The target is a SiaC family regulatory phosphoprotein domain-containing protein from Steroidobacteraceae.

Target sequence: MERLTLAATQFTPLVDFDYASRALTLQGESYPENAAEFYRPILSALREYASDGAQSGKTTVTLQFAYVNSSSTRSLQQLLTLLDAAARDGASIEVRWLVELDDDVMTELGVDLLSDKSSLSYEIVSR

Starting minibinder sequence: MKIPGVKIEIERRGNTVTIVVPWDELSPRQRRRVKRFIKRLAREGRLRHVSRSDGELTIRAEA

A model of the two together, with the target as the first chain:
């Protein structure tokens, strides 16, 4: 698999899927005009990675958002559901949801997205 | 510190409180209470860390 790198824009996060280090990162703001289109290649790459990665060691997924609109939230749900399914099937995955200190909106979003992912290990880190 | 209707373990060390919740054993109503508690700590600026592994939820906060 080729490393997936998308530079951050005014409306979309930085995306960096570094398969060699097993470090997957989304960081920034997410309010693209068409979230399904923006996230489609990201979800496709993640699905391919997860299907190959059951024996590859620990994957760390870092999610750090300053803002997420409602359509992006739906795409993040799909992303986390894929990771949860991979974890249920034996993949070693840890999700780190990073928030600024006192950002209660992003903290609450992290709680809402991650709480029902029954197999996925995660942490919400307030800095 | 209490979460009504939810059994928790609490350890205080200085200004830090660690709370362990048996998440997998909780009912949906109990889980909603735990989520509400976490959100309250966040709004008060006291939440530092939440993690879930092996069926337990661990919360670290300022006392």
């Amino acid at each position: 698999m080729e490393r997936l790198t998308l530079a951050a824009t005014q409306f979309t996060p930085l995306v960096d899927f570094d398969y060699a280090s097993r470090a997957l990162t989304l960081q920034g703001e997410s309010y693209p005009e068409n979230a399904a289109e923006f996230y489609r290649p990201i979800l496709s790459a993640l699905r391919e990675y997860a299907s190959d990665g059951a024996q590859s060691g620990k994957t760390t997924v870092t999610l750090q958002f300053a803002y997420v609109n409602s359509s992006s939230t739906r795409s993040l749900q799909q992303l986390l559901t894929l990771l949860d399914a991979a974890a249920r099937d034996g993949a070693s995955i840890e999700v780190r949801w990073l928030v600024e200190l006192d950002d209660d909106v992003m903290t609450e979003l992290g709680v809402d997205l991650l709480s029902d992912k029954s197999s996925l290990s995660y942490e919400i880190v307030s800095r | 510190m209490k979460i009504p209707g939810v059994k928790i373990e609490i350890e205080r060390r200085g200004n830090t409180v660690t709370i362990v919740v048996p998440w997998d054993e909780l009912s949906p109503r109990q889980r909603r209470r735990v989520k509400r508690f976490i959100k309250r700590l966040a709004r008060e600026g006291r939440l530092r860390h939440v993690s879930r592994s092996d069926g337990e939820l661990t919360i670290r906060a300022e006392a």

All structures and outcomes are computed rather than measured, with each effect judged by comparing predicted interfaces.

## Mutant 1: Ser53

Ser53, on the binder's third strand, grazes target Ser121. Does serine 53 to aspartate undermine the starting design?

No, it keeps pace in the prediction. Aspartate hydrogen bonds to Ser121 without clear benefit, so the start remains the running best.

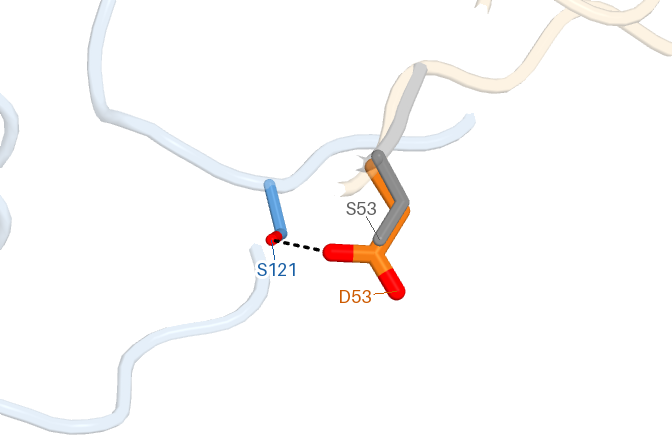
Serine 53 to aspartate beside target Ser121, with the old side chain gray, the new one orange and the target blue. Only one of the repeated predictions is pictured each time, with dashes for its possible hydrogen bonds; the description keeps to bonds found in a majority of the models.

## Mutant 2: Ser51 and Arg52

Binder Ser51 rests against target Glu123. Binder Arg52 hydrogen bonds to the target's loop backbone at Lys117 and Ser118, touches Ser118 and Tyr122, and pairs backbones with Tyr122. Before I order serine 51 to glutamate with arginine 52 to leucine, do they hurt binding?

Yes, predicted binding suffers. The Glu123 and Tyr122 contacts survive, but leucine loses the loop. That loss or repulsion between the glutamates could be responsible.

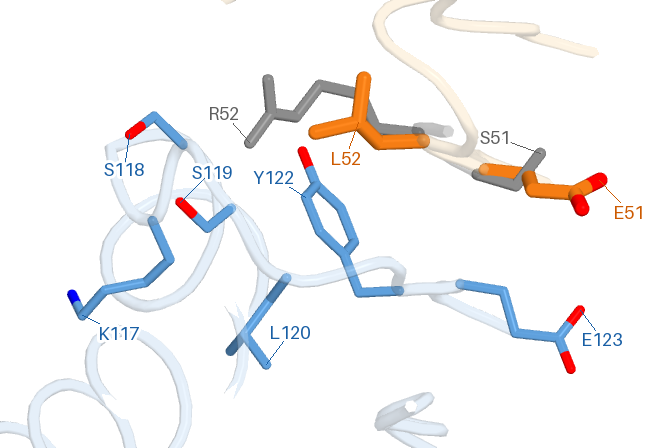
Serine 51 to glutamate and arginine 52 to leucine, with target Lys117, Ser118, Tyr122 and Glu123.

## Mutant 3: Val50

Binder Val50 pairs backbones with target Ile124. Is valine 50 to asparagine enhancing, neutral or detrimental for affinity?

Detrimental, as modelled. Asparagine keeps the pairing and touches Ile124, but binder Arg48 loses its backbone bond to target Ser126, among other shifts. A polar amide probably suits this hydrophobic spot poorly.

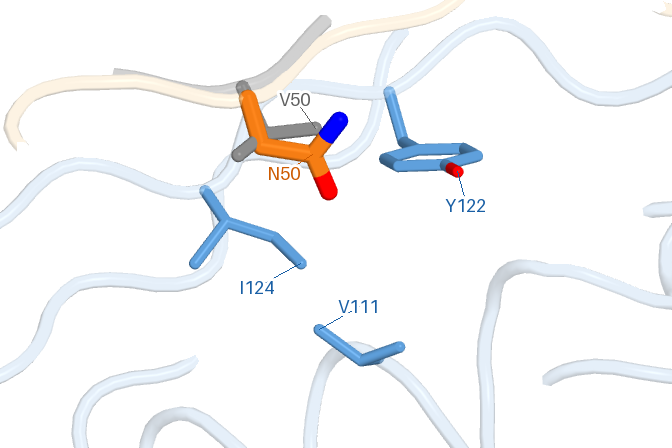
Valine 50 to asparagine, with target Val111, Tyr122 and Ile124.

## Mutant 4: Arg52

Binder Arg52 links target Tyr122 with the loop at Lys117 and Ser118. Does arginine 52 to glutamate undermine the running best?

Yes, it weakens the predicted interface. Glutamate retains only the Tyr122 contacts, suggesting that reaching the loop matters.

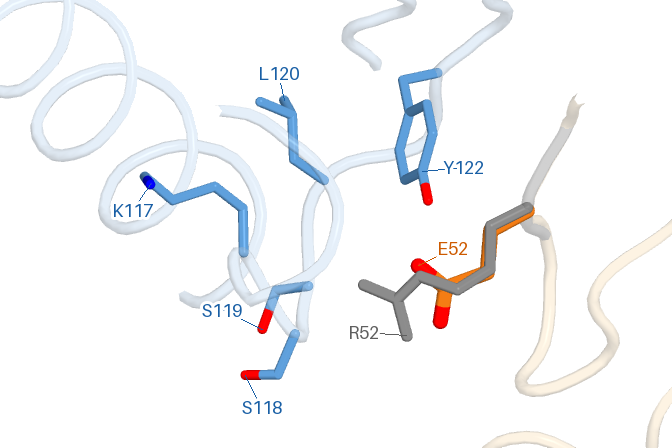
Arginine 52 to glutamate, with target Lys117, Ser118 and Tyr122.

## Mutant 5: Val50

Binder Val50 sits midway along the paired strand, opposite target Ile124. Before I order valine 50 to lysine, does it hurt binding?

Yes, predicted binding suffers badly. No reliable bound arrangement emerges, so contacts cannot be read. Burying a charge among hydrophobic side chains is a plausible cause.

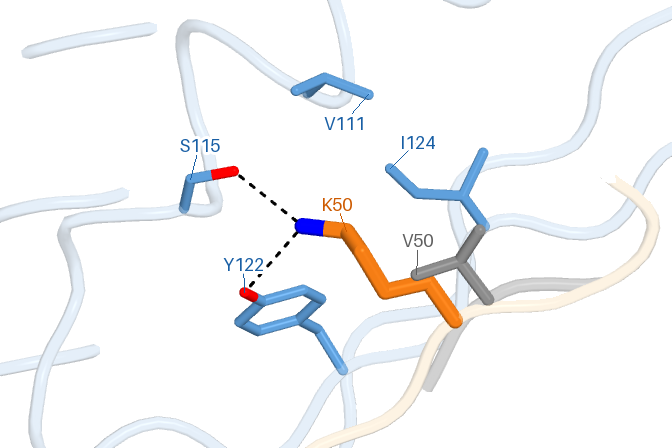
Valine 50 to lysine, with target Val111, Ser115, Tyr122 and Ile124.

## Mutant 6: Ala42

Ala42, on the binder's first helix, lies against target Thr107. How would you classify alanine 42 to phenylalanine: enhancing, neutral or detrimental?

Strongly detrimental in the prediction. The binder cannot be placed with confidence, perhaps because the ring has no room where the two helices meet.

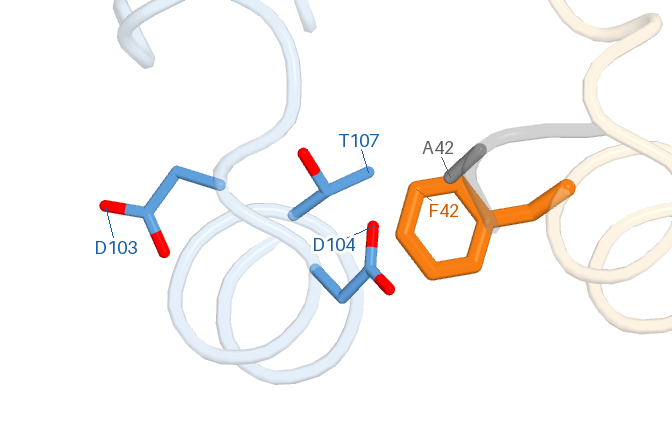
Alanine 42 to phenylalanine, with target Asp103, Asp104 and Thr107.

## Mutant 7: Ser53

Binder Ser53 makes only glancing contact with target Ser121. Does serine 53 to threonine undermine what the running best does well?

No, it is predicted to build on it and becomes the running best. Threonine also just grazes Ser121. Binder Arg52 gains a hydrogen bond to the backbone of target Ser115, while some packing is lost. The contacts offer no clear explanation, but threonine's preference for strands may help.

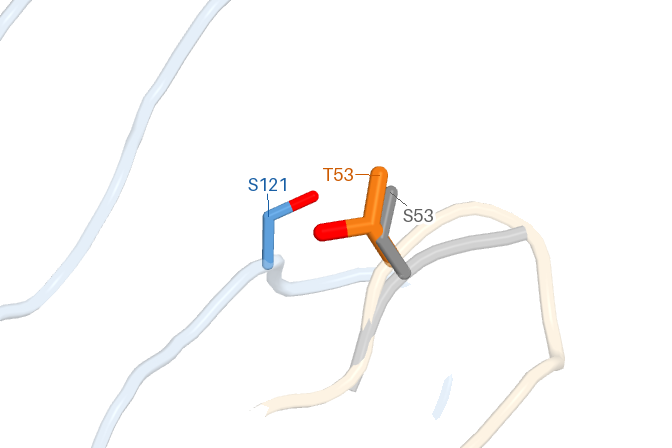
Serine 53 to threonine, with target Ser121.

## Mutant 8: Lys39 and Thr53

Binder Lys39 touches target Glu108 and forms a salt bridge with Asp112, while binder Thr53 brushes target Ser121. Before I order lysine 39 to arginine with threonine 53 to glycine, do they hurt binding?

Yes, predicted binding falls sharply. Arginine keeps the bridge but leaves Glu108, and glycine stays near Ser121. Flexible glycine may loosen the strand, though the two effects cannot be separated.

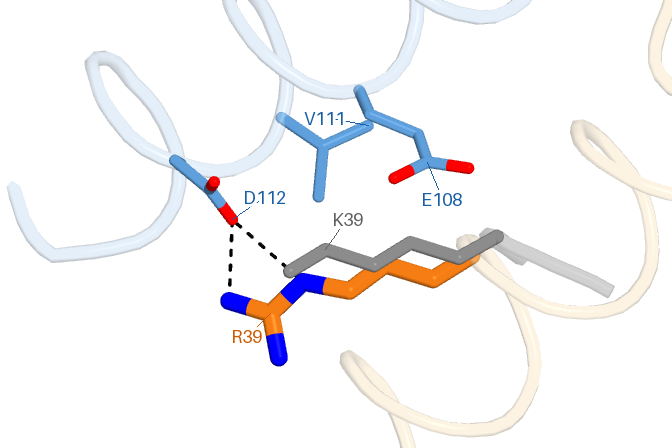
Lysine 39 to arginine, with target Glu108, Val111 and Asp112.

## Mutant 9: Lys39 and Arg48

Binder Lys39 engages target Glu108 and Asp112, and binder Arg48 pairs backbones with target Ser126. Is lysine 39 to histidine with arginine 48 to leucine enhancing, neutral or detrimental?

Highly detrimental to computed affinity. Histidine touches target Glu108 and Val111 but trades the Asp112 salt bridge for a hydrogen bond. Leucine loses the Ser126 pairing. Either loss could matter.

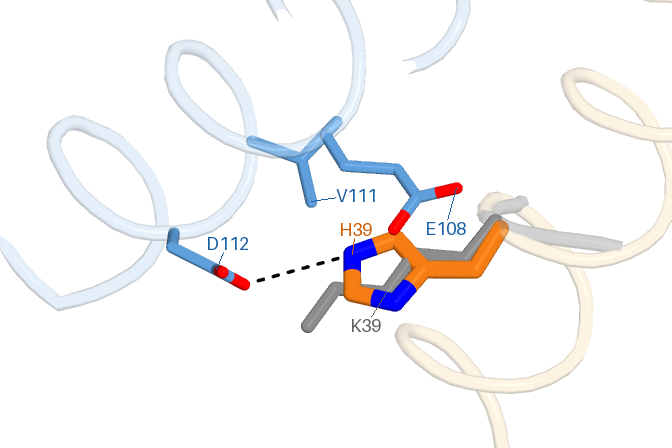
Lysine 39 to histidine, with target Glu108, Val111 and Asp112.

## Mutant 10: Leu47 and His49

Leu47, in a binder loop, skims target Thr107 and Ser126. Binder His49 hydrogen bonds to target Glu123 and touches Val125. Does leucine 47 to valine with histidine 49 to lysine undermine the running best?

No, the predicted interface improves, and both substitutions carry forward. Valine remains peripheral, lysine lies along Glu123 in a salt bridge, and binder Ala42 gains contact with target Asp104. The charge pair is a likely contributor, but neither substitution is tested alone.

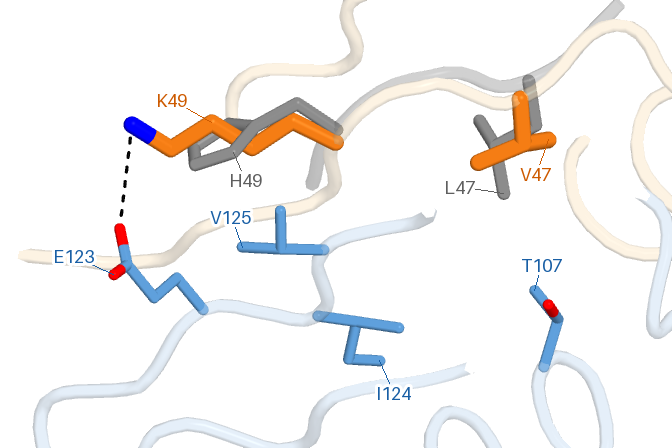
Leucine 47 to valine and histidine 49 to lysine, with target Thr107, Glu123 and Val125.

## Mutant 11: Leu57

Leu57, on the binder's fourth strand, scarcely reaches target Tyr122. Before I order leucine 57 to proline, does it hurt binding?

Yes, predicted binding suffers greatly, and no dependable complex emerges. Proline lacks the backbone amide hydrogen used in strand pairing, so it probably disrupts the binder's own fold.

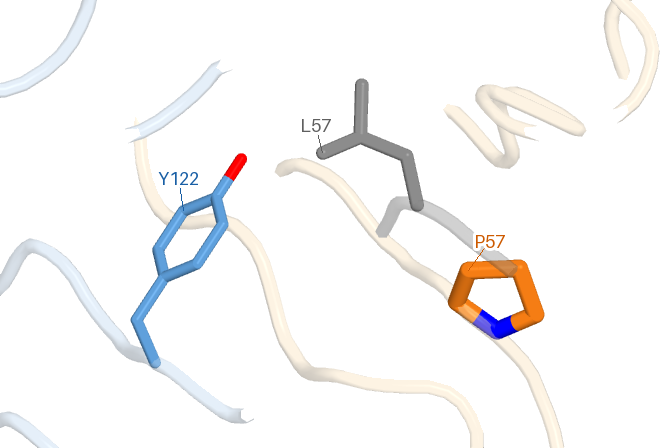
Leucine 57 to proline, laid onto the earlier design's pose, with target Tyr122.

## Mutant 12: Val50 and Arg52

Binder Val50 pairs with and leans on target Ile124, while binder Arg52 contacts target Lys117, Ser118 and Tyr122. Is valine 50 to isoleucine with arginine 52 to aspartate enhancing, neutral or detrimental?

About neutral in the prediction, so the running best stands. The Ile124 and Tyr122 contacts persist, but aspartate misses the loop. Isoleucine's extra hydrophobic surface may compensate, as may a new hydrogen bond from binder Trp23 to the backbone of target Ser115.

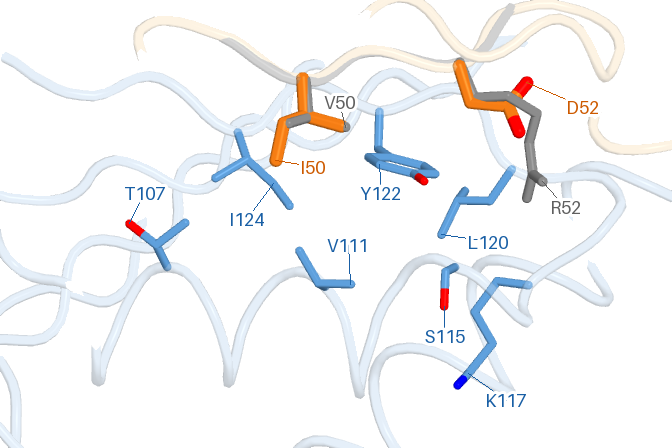
Valine 50 to isoleucine and arginine 52 to aspartate, with target Val111, Lys117, Tyr122 and Ile124.

## Mutant 13: Arg52

Binder Arg52 hydrogen bonds to the backbones of target Lys117 and Tyr122 and rests against Ser118 and Tyr122. Does arginine 52 to tyrosine undermine the running best?

No, it improves predicted binding and takes over as the running best. Tyrosine keeps the packing and strand pairing, and bonds to the backbone of Ser118 in place of Lys117. Binder Lys35 also gains a salt bridge with target Asp112. A rigid ring may hold the loop more steadily than flexible arginine.

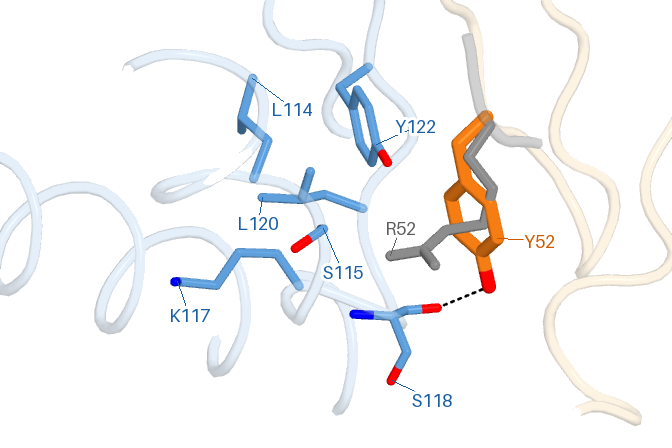
Arginine 52 to tyrosine, with target Lys117, Ser118 and Tyr122.

## Mutant 14: Lys35 and Lys39

Binder Lys35 touches target Val111 and Ser115, binder Lys39 touches target Glu108, and both form salt bridges with Asp112. Before I order lysine 35 to arginine with lysine 39 to leucine, do they hurt binding?

Yes, modelled binding suffers. Both new residues still lie against the target helix, but neither bridges to Asp112. Packing apparently cannot replace those charge pairs.

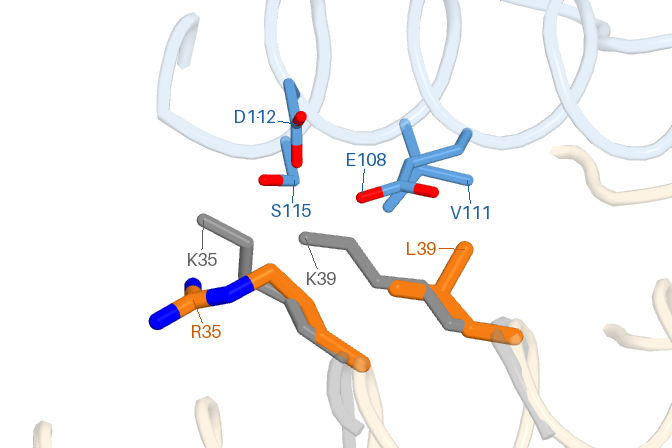
Lysine 35 to arginine and lysine 39 to leucine, with target Glu108, Val111, Asp112 and Ser115.

## Mutant 15: Trp23 and Lys39

Trp23, in a binder loop, rests on target Ser115, and binder Lys39 engages target Glu108 and Asp112. Is tryptophan 23 to tyrosine with lysine 39 to arginine enhancing, neutral or detrimental?

Detrimental to predicted affinity. Tyrosine swaps packing for a hydrogen bond to the Ser115 backbone. Arginine preserves lysine's contacts, but binder Lys35 loses its Asp112 bridge. That loss or the smaller ring may be to blame.

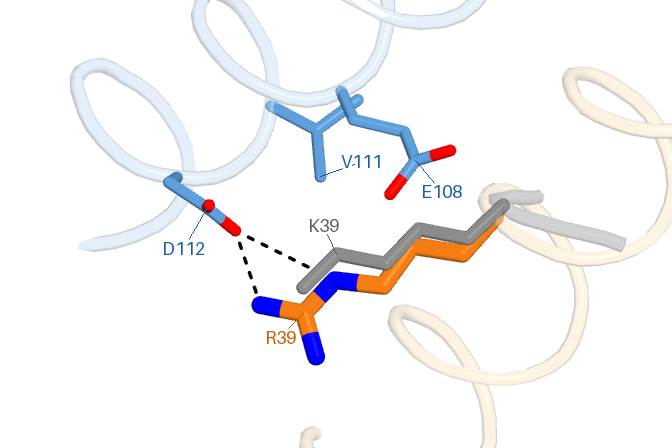
Lysine 39 to arginine, with target Glu108, Val111 and Asp112.

## Mutant 16: Ala42 and Arg43

Binder Ala42 sits against target Asp104 and Thr107. Binder Arg43 touches Asp104 and forms a salt bridge with target Glu108. Does alanine 42 to leucine with arginine 43 to lysine undermine the running best?

Yes, severely, as modelled. Leucine meets Thr107 and Glu108, while the new lysine finds no lasting partner. Binder Lys39 picks up a Glu108 bridge, but Lys35 loses its bridge to target Asp112. Crowding at 42 would fit the phenylalanine result, though losing arginine's reach may also count.

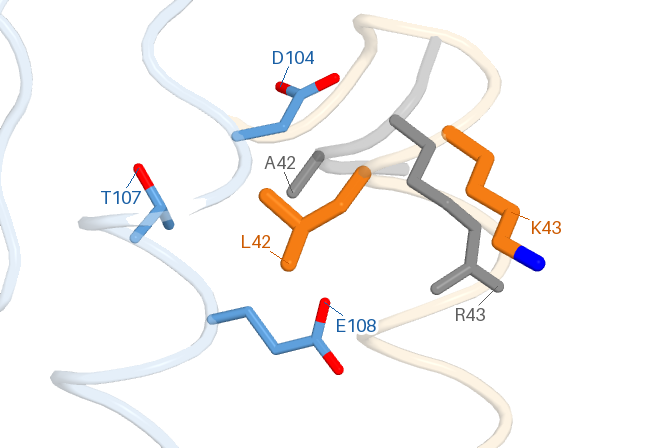
Alanine 42 to leucine and arginine 43 to lysine, with target Asp104, Thr107 and Glu108.

## Mutant 17: Val50

Binder Val50 meets target Ile124 through backbone pairing and packing. Before I order valine 50 to phenylalanine, does it hurt binding?

Yes, predicted binding drops steeply. Phenylalanine keeps those contacts and reaches target Val111 and Tyr122, yet binder Ala42 loses touch with target Asp104. Added contacts need not mean a better fit, and the ring may overfill this space.

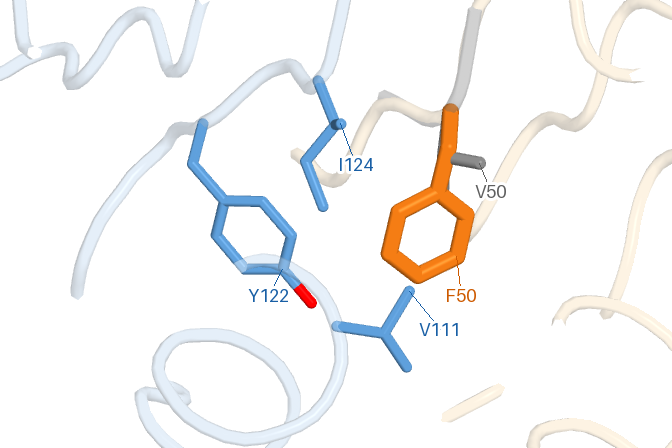
Valine 50 to phenylalanine, with target Val111, Tyr122 and Ile124.

## What the predictions favor

Mutant 13 is the overall best, ranking far above the start with a confidently predicted interface. It carries leucine 47 to valine, histidine 49 to lysine, arginine 52 to tyrosine and serine 53 to threonine.

Final sequence: MKIPGVKIEIERRGNTVTIVVPWDELSPRQRRRVKRFIKRLAREGRVRKVSYTDGELTIRAEA

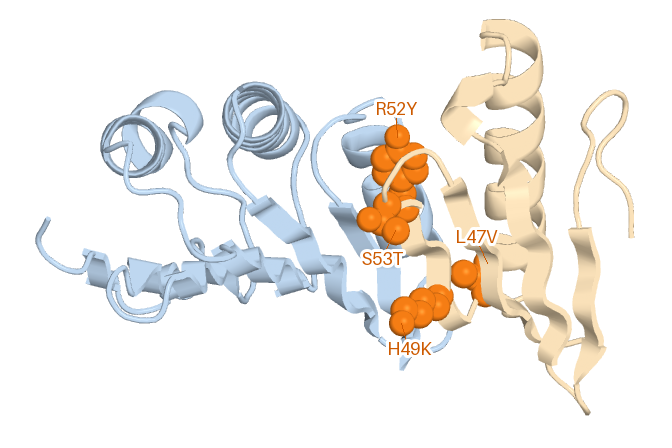
The whole final complex, with the target pale blue, the binder pale orange and side chains that differ from the start as orange spheres.

The predictions favor a binder strand whose positions 48, 50 and 52 pair backbones with target Ser126, Ile124 and Tyr122. Along it, they prefer a positive charge at 49 facing target Glu123, a modest branched hydrophobic residue at 50, tyrosine at 52 reaching the target's Ser118 loop, and threonine at 53.

On the binder helix, they favor lysines at 35 and 39 for target Asp112, arginine at 43 for target Glu108, and a small alanine at 42 against target Asp104 and Thr107. Nearby, binder Trp23 covers target Ser115.

They argue against polar or aromatic residues at 50, bulk at 42, giving up the helix's salt bridges, and proline or probably glycine within the strands. The preferences at 23, 35, 39, 43 and 49 are less certain, because those positions change only alongside another.